The target is glutaredoxin 2 from Acetobacter.

Target sequence: MTSSTLYNLFLPRAACAPLPEFATTAARAYFLTKKEAATGPFFEILRDSEAGIGNLNVMLKMLAPLIRSPEAVNGTLSTDDIHLFAHLHSLSLVRGIVYPPAVEAYRQTMSRLSGVGLYDAIAA

Starting binder sequence: MSFFEKIKKSKLVKKVIEKSKEKPEILIKLIKIFAENYSLEYLDEIKEFEKELLSDPDIKNFVKEKLN

Folding the sequences together gives this model.
Amino acid sequence: MTSSTLYNLFLPRAACAPLPEFATTAARAYFLTKKEAATGPFFEILRDSEAGIGNLNVMLKMLAPLIRSPEAVNGTLSTDDIHLFAHLHSLSLVRGIVYPPAVEAYRQTMSRLSGVGLYDAIAA
Amino acid sequence: MSFFEKIKKSKLVKKVIEKSKEKPEILIKLIKIFAENYSLEYLDEIKEFEKELLSDPDIKNFVKEKLN
């Protein structure tokens, strides 16, 4: 899974989501302007999401057997958990993602251990 | 350039990640900070992320003790 696939799914959804970081219209407008300069128009990217979601679902199926425990991808907490949970946290804003049981357990456990909430309730 | 590609250019962040391998409490804080900042990319500048990282007192003390 490439970072650009995840960014193209996440950033347009974040721009529209009821996040506390966007408490003002100015903060949302600034985010939109800055990120669209890098990615292109979010409306077009959102329209074309289906292939990226499909690719991520395949990648999650491949990830599932590699997870050694819900508390740590490698069985013992490691720097790999820094990268993996950052991606899964962003991914939680994307509707249509299907988390295999091992990935579901991992992301929920990492959310609890880190204190970082997932975006499941506002996923689009 | 992705957030993680930008981070690779920071000498400070690379050292903190490398030295954190033996400190589970620092790893948990890094997991939190990276997830919070990676997801929204609020911190487009690597120096702003370095400030956010050092704003955590446990990471700040860890840097003082492990990275001089």
């Amino acid at each position: 899974m490439t970072s650009s696939t995840l960014y193209n799914l996440f950033l347009p959804r974040a721009a529209c989501a009821p996040l506390p970081e966007f408490a003002t219209t100015a903060a949302r407008a600034y985010f939109l302007t800055k990120k669209e300069a890098a990615t292109g128009p979010f409306f077009e990217i959102l329209r074309d999401s289906e292939a990226g979601i499909g690719n991520l679902n395949v990648m999650l199926k491949m990830l599932a057997p590699l997870i050694r425990s819900p508390e740590a991808v490698n069985g013992t907490l490691s720097t790999d958990d820094i990268h993996l949970f950052a991606h899964l946290h962003s991914l939680s804003l994307v509707r249509g993602i299907v988390y295999p049981p091992a990935v579901e357990a991992y992301r929920q456990t990492m959310s609890r251990l880190s204190g970082v909430g997932l975006y499941d309730a506002i996923a689009a | 350039m992705s957030f993680f590609e930008k981070i690779k250019k920071s000498k400070l962040v690379k050292k903190v990640i490398e030295k954190s391998k033996e400190k589970p409490e620092i790893l948990i804080k890094l997991i939190k900070i990276f997830a919070e900042n990676y997801s929204l990319e609020y911190l487009d500048e690597i120096k702003e992320f370095e400030k956010e990282l050092l704003s955590d007192p446990d990471i700040k003390n860890f840097v003082k003790e492990k990275l001089n």

All structures here were modeled, so every effect on binding is a prediction rather than a measurement.

The first mutant, L27K/Y38L/D44E, was a poorer predicted binder than the starting design, which remained the reference. Binder Leu27 had lain against target Leu77, Ser78, Thr79 and Ile82, whereas lysine reached only Leu77, hydrogen bonding to its backbone. Binder Tyr38 had covered target Leu6, Tyr7, Ala86, His87 and Ser90, with a hydrogen bond to His87; the smaller leucine kept just Tyr7 and Ala86. Glu44 retained the salt bridge to target Lys35 but not to Lys34. Each replacement gave something up, so none could be singled out.

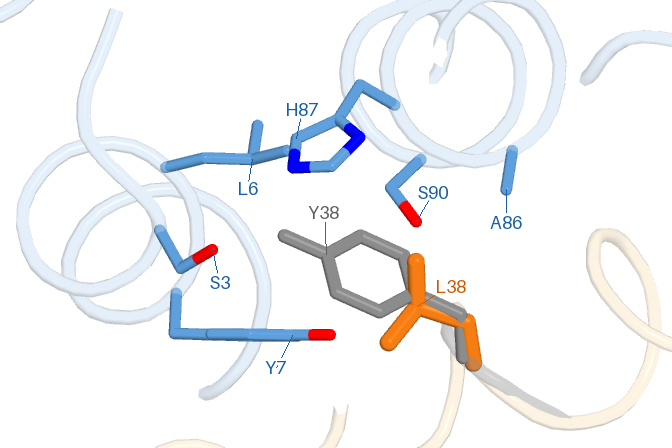
Y38L near target Tyr7, Ala86 and His87, with the old side chain gray, the new one orange and target residues blue. Only one of the repeated predictions is pictured each time, with dashes for its possible hydrogen bonds; the text goes by what most predictions agree on, which may be fewer bonds.

L27Q/F34L/E41Y was also predicted to bind worse. Polar Gln27 held only target Leu77, while Leu34 still met target Ile82. Tyr41 lacked the negative charge with which glutamate had paired with target Lys35, and it lost the backbone hydrogen bond there and the contact with target Tyr7. Positions 27 and 41 were thus the likelier causes.

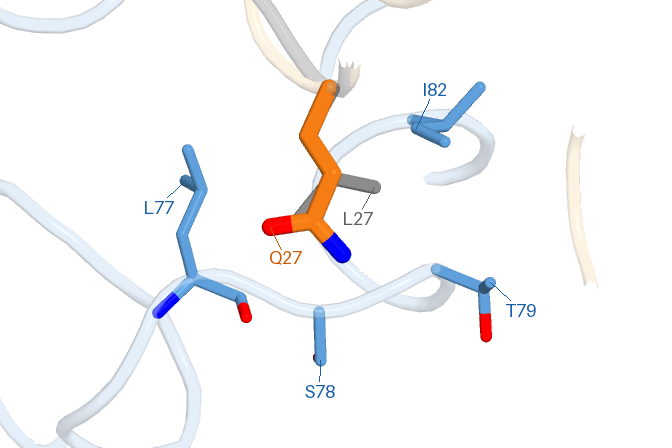
L27Q beside target Leu77, Ser78, Thr79 and Ile82.

With S39V, computed binding went up, and this mutant became the reference. Serine had touched target Phe10 and hydrogen bonded to target His89 and Ser90. Valine instead packed against His89, Ser90 and Tyr119, with a backbone hydrogen bond to Ser90. Next door, binder Tyr38 picked up target Phe10, and binder Leu40 exchanged it for target Phe22 and Phe31. Nonpolar packing in this aromatic neighborhood apparently outweighed the hydroxyl's bonds, as well as a lost salt bridge between binder Asp44 and target Lys35.

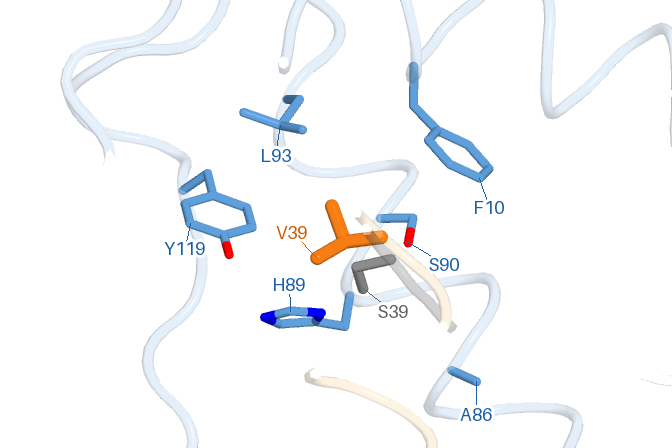
S39V among target Phe10, His89, Ser90 and Tyr119.

V16I/I17L gave a predicted gain and was carried forward. Binder position 16 had no lasting target contact before or after, and Leu17 rested on target Thr79 as isoleucine had. The contacts did not explain the gain, although both replacements generally suit a helix somewhat better.

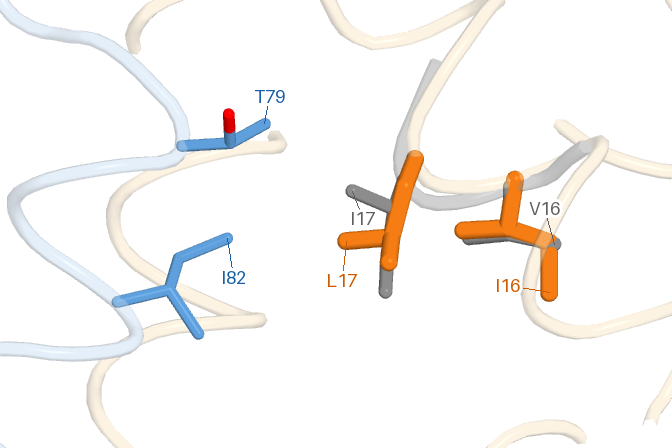
V16I/I17L with target Thr79 and Ile82.

I28K/L43I left computed binding about level and was not kept. Lys28 leaned on target Leu77 as isoleucine had, presumably through its hydrocarbon stem, and binder Ile31 added target Ser114. Position 43 went from grazing target Lys35 to having no stable contact, so little had been at stake there.

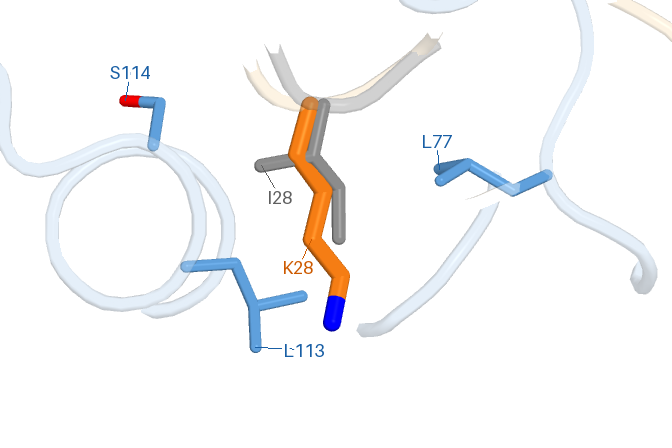
I28K near target Leu77, Leu113 and Ser114.

The mutant L27K/I28V/D44S was far less likely to bind, by the model. Lys27 again hydrogen bonded to the backbone of target Leu77 while abandoning Ser78 and Thr79. The shorter Val28 only brushed Leu77, and position 44 was marginal before and after. Farther off, binder Ser2 and Phe3 let go of target Tyr7. Thinner packing around Leu77 may have unsettled the binder as a whole.

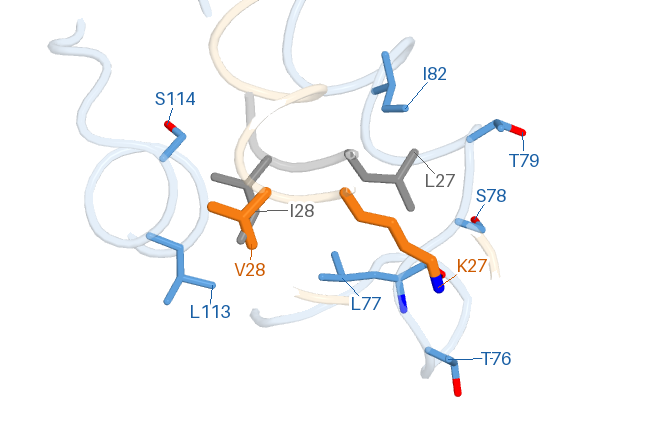
L27K/I28V with target Leu77, Ser78, Thr79 and Leu113.

I28K alone was predicted to bind about as well as the reference, which stayed in place. Contact with target Leu77 survived, and binder Ile31 again reached target Ser114. Position 28 evidently tolerated a charged tip on a long side chain.

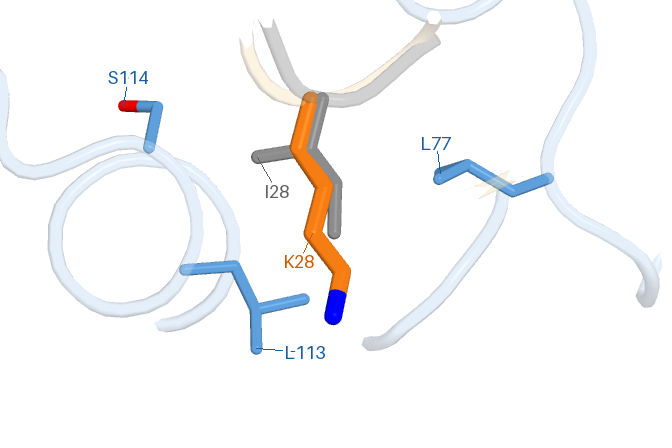
I28K alongside target Leu77, Leu113 and Ser114.

K32Q brought a large predicted loss. Glutamine still lay against target Val116, so the local contact did not account for it. Elsewhere, binder Ser2 and Phe3 lost target Tyr7 and binder Leu27 lost target Thr79, though binder Lys8 gained a salt bridge to target Asp80. Lysine's charge or length may have helped seat the binder, even without a salt bridge of its own.

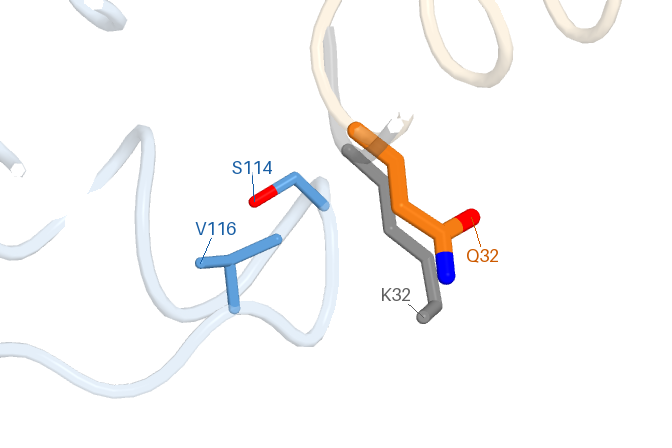
K32Q beside target Ser114 and Val116.

Computed binding went down with P24V. Both proline and valine merely skimmed target Leu77, but binder Ile28 lost Leu77, Tyr38 lost target Phe10, and Val39 traded target His89 for Phe10. Proline often favors the start of a helix, and here it may have positioned the binder's third helix, which carried most of the interface.

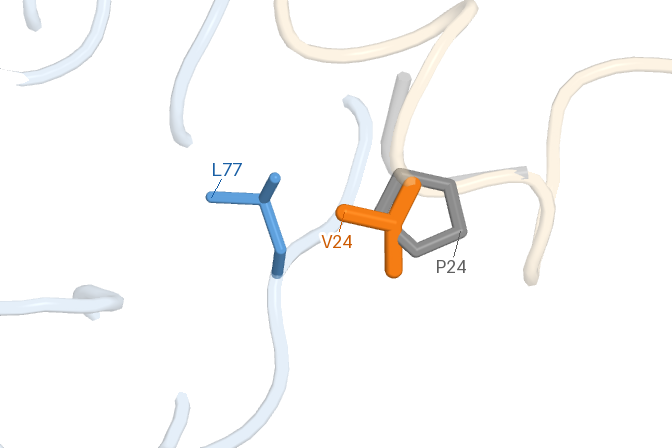
P24V next to target Leu77.

F3H/I28F/K32F was a much poorer predicted binder. In the reference, these positions had supplied a backbone hydrogen bond to target Tyr7 and packing on target Leu77 and Val116, respectively. The mutant could not be placed reliably, so its contacts were unknown. Removing Lys32, already costly alone, was a plausible cause.

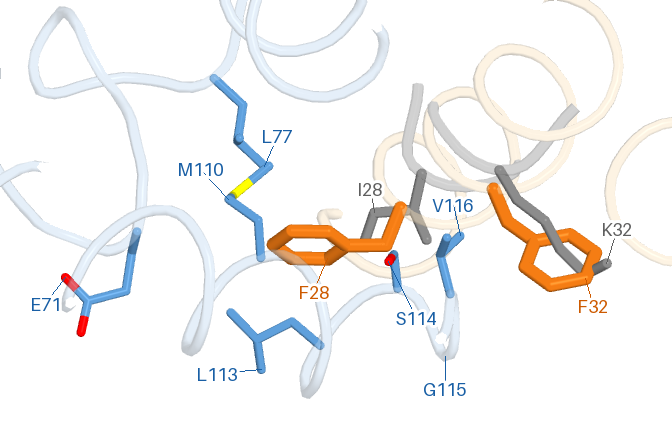
I28F/K32F with target Leu77, Leu113 and Val116.

Y38L/D56N was predicted to bind far worse. Tyrosine had spanned target Leu6, Tyr7, Phe10, Ala86, His87 and Ser90, but leucine reached only Ala86, and binder Val39 lost its packing on Ser90. Position 56 had no persistent target contact in either form. Although not tested alone, Y38L was the likelier cause, since leucine cannot cover as broad a surface as an aromatic ring.

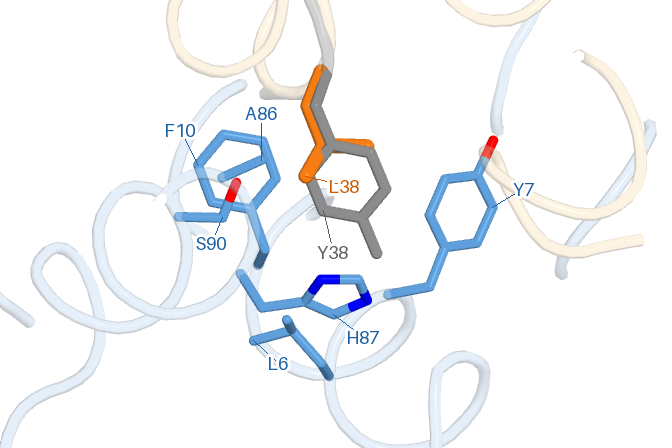
Y38L facing target Leu6, Tyr7, Phe10, Ala86, His87 and Ser90.

By the model, I7T/E45D/K60R was more likely to bind, and it became the reference. None of these binder positions engaged the target consistently, before or after, so the contacts offered no explanation.

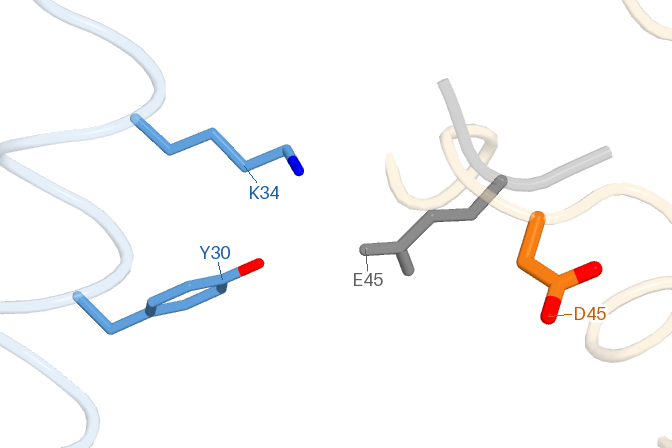
E45D with target Tyr30 and Lys34.

I28K/Y42R/L43I was a better predicted binder and took over as the reference. Lys28 kept target Leu77 but released Leu113, Arg42 came into glancing contact with target Glu21, and Ile43 stayed off the interface. Binder Ile31 gained target Ser114, and binder Asp44 regained its salt bridge to target Lys35. Because I28K/L43I had been neutral earlier, Y42R was the likeliest contributor, perhaps through attraction to the acidic Glu21. It was never tested alone, however, and the reference had changed in between.

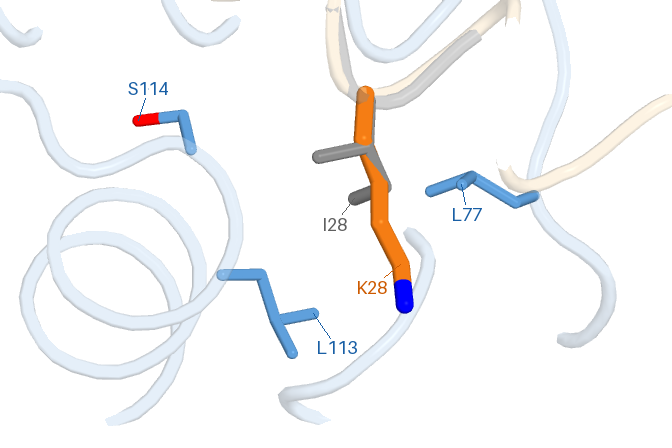
I28K shown with target Leu77, Leu113 and Ser114.

For K32E/A35L/E41Q, computed binding went down sharply. Glu32 reversed the charge and scarcely reached target Val116. Ala35 had fitted against target Phe85 and His89, with a backbone hydrogen bond to His89; leucine lost that bond and swapped Phe85 for Ala86. Neutral Gln41 gave up the salt bridge and hydrogen bond to target Lys35, along with packing on target Tyr7 and Leu11. The binder shifted on the target, possibly because leucine was too bulky for alanine's place, though any of the three could have contributed.

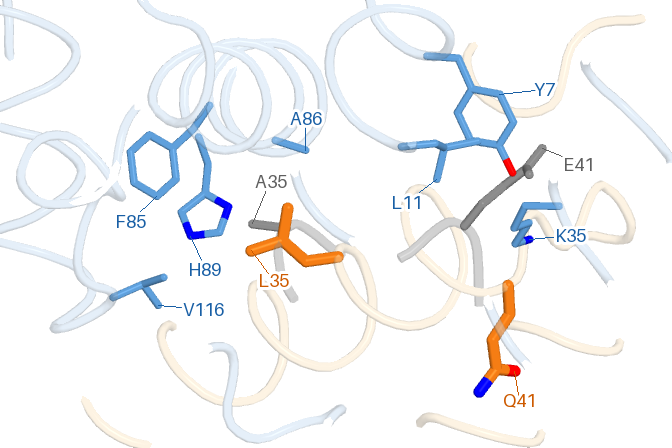
A35L/E41Q with target Tyr7, Lys35, Phe85 and His89.

P24G/L27K/K32L produced a large predicted loss. No dependable arrangement emerged to compare with Leu27's packing on target Leu77, Ser78 and Thr79, or Lys32's on target Val116. Replacing Pro24 or Lys32 had each hurt alone, and flexible glycine may also have loosened the helix.

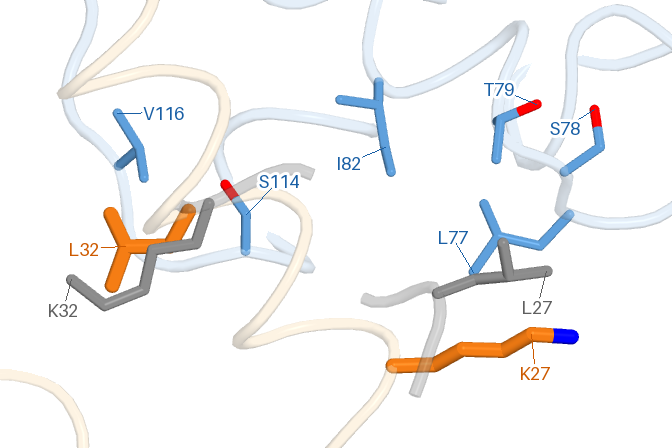
L27K/K32L near target Leu77, Thr79 and Val116.

L30W/I31M/F34M was much less likely to bind, by the model. Trp30 and Met34 both stayed on target Ile82. Met31 kept target Asp81, Ile82, Phe85 and Ser114 but exchanged Leu77 for Met110. Binder Leu27 lost target Thr79, and Asp44 its salt bridge to target Lys35. These modest changes did not fully explain the drop; side-chain shape around Ile82 may have mattered more than hydrophobicity alone.

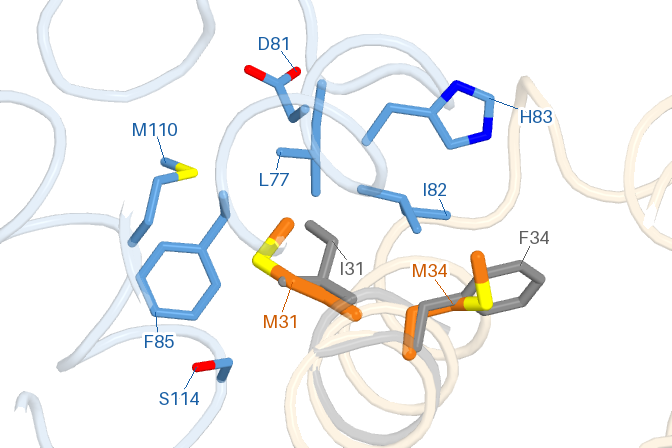
I31M/F34M around target Leu77, Ile82, Phe85 and Met110.

The best design overall carried I7T/V16I/I17L/I28K/S39V/Y42R/L43I/E45D/K60R. It was predicted to bind far better than the starting design, with a confidently modeled interface.

Final binder sequence: MSFFEKTKKSKLVKKILEKSKEKPEILKKLIKIFAENYVLERIDDIKEFEKELLSDPDIRNFVKEKLN

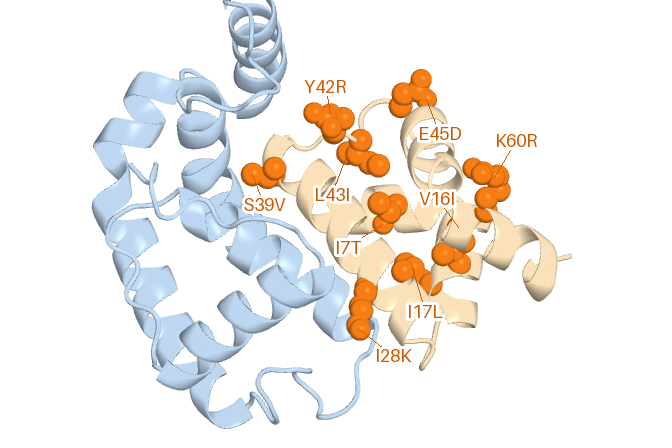
The final complex, with the target pale blue, the binder pale orange and side chains that differ from the start as orange spheres.

For this target, the predictions favored a largely nonpolar helical face. Binder Leu27, Leu30, Ile31 and Phe34 covered the patch around target Leu77 and Ile82, small Ala35 fitted against target Phe85 and His89, and Phe4 met target His83, Ala86 and His87. Position 38 appeared to need a broad aromatic side chain between target Tyr7 and His87, while position 39 preferred valine to serine beside target His89 and Ser90. Acidic residues at binder positions 41 and 44 complemented target Lys34 and Lys35. The predictions also favored keeping binder Pro24 and Lys32, whereas position 28 accepted isoleucine or lysine. The clearest thing to avoid was replacing Lys32. On the weaker evidence of combined replacements, the predictions also disfavored polar residues at 27, reshaping 30, 31 and 34 together, bulk at 35, leucine at 38 and loss of the negative charge at 41.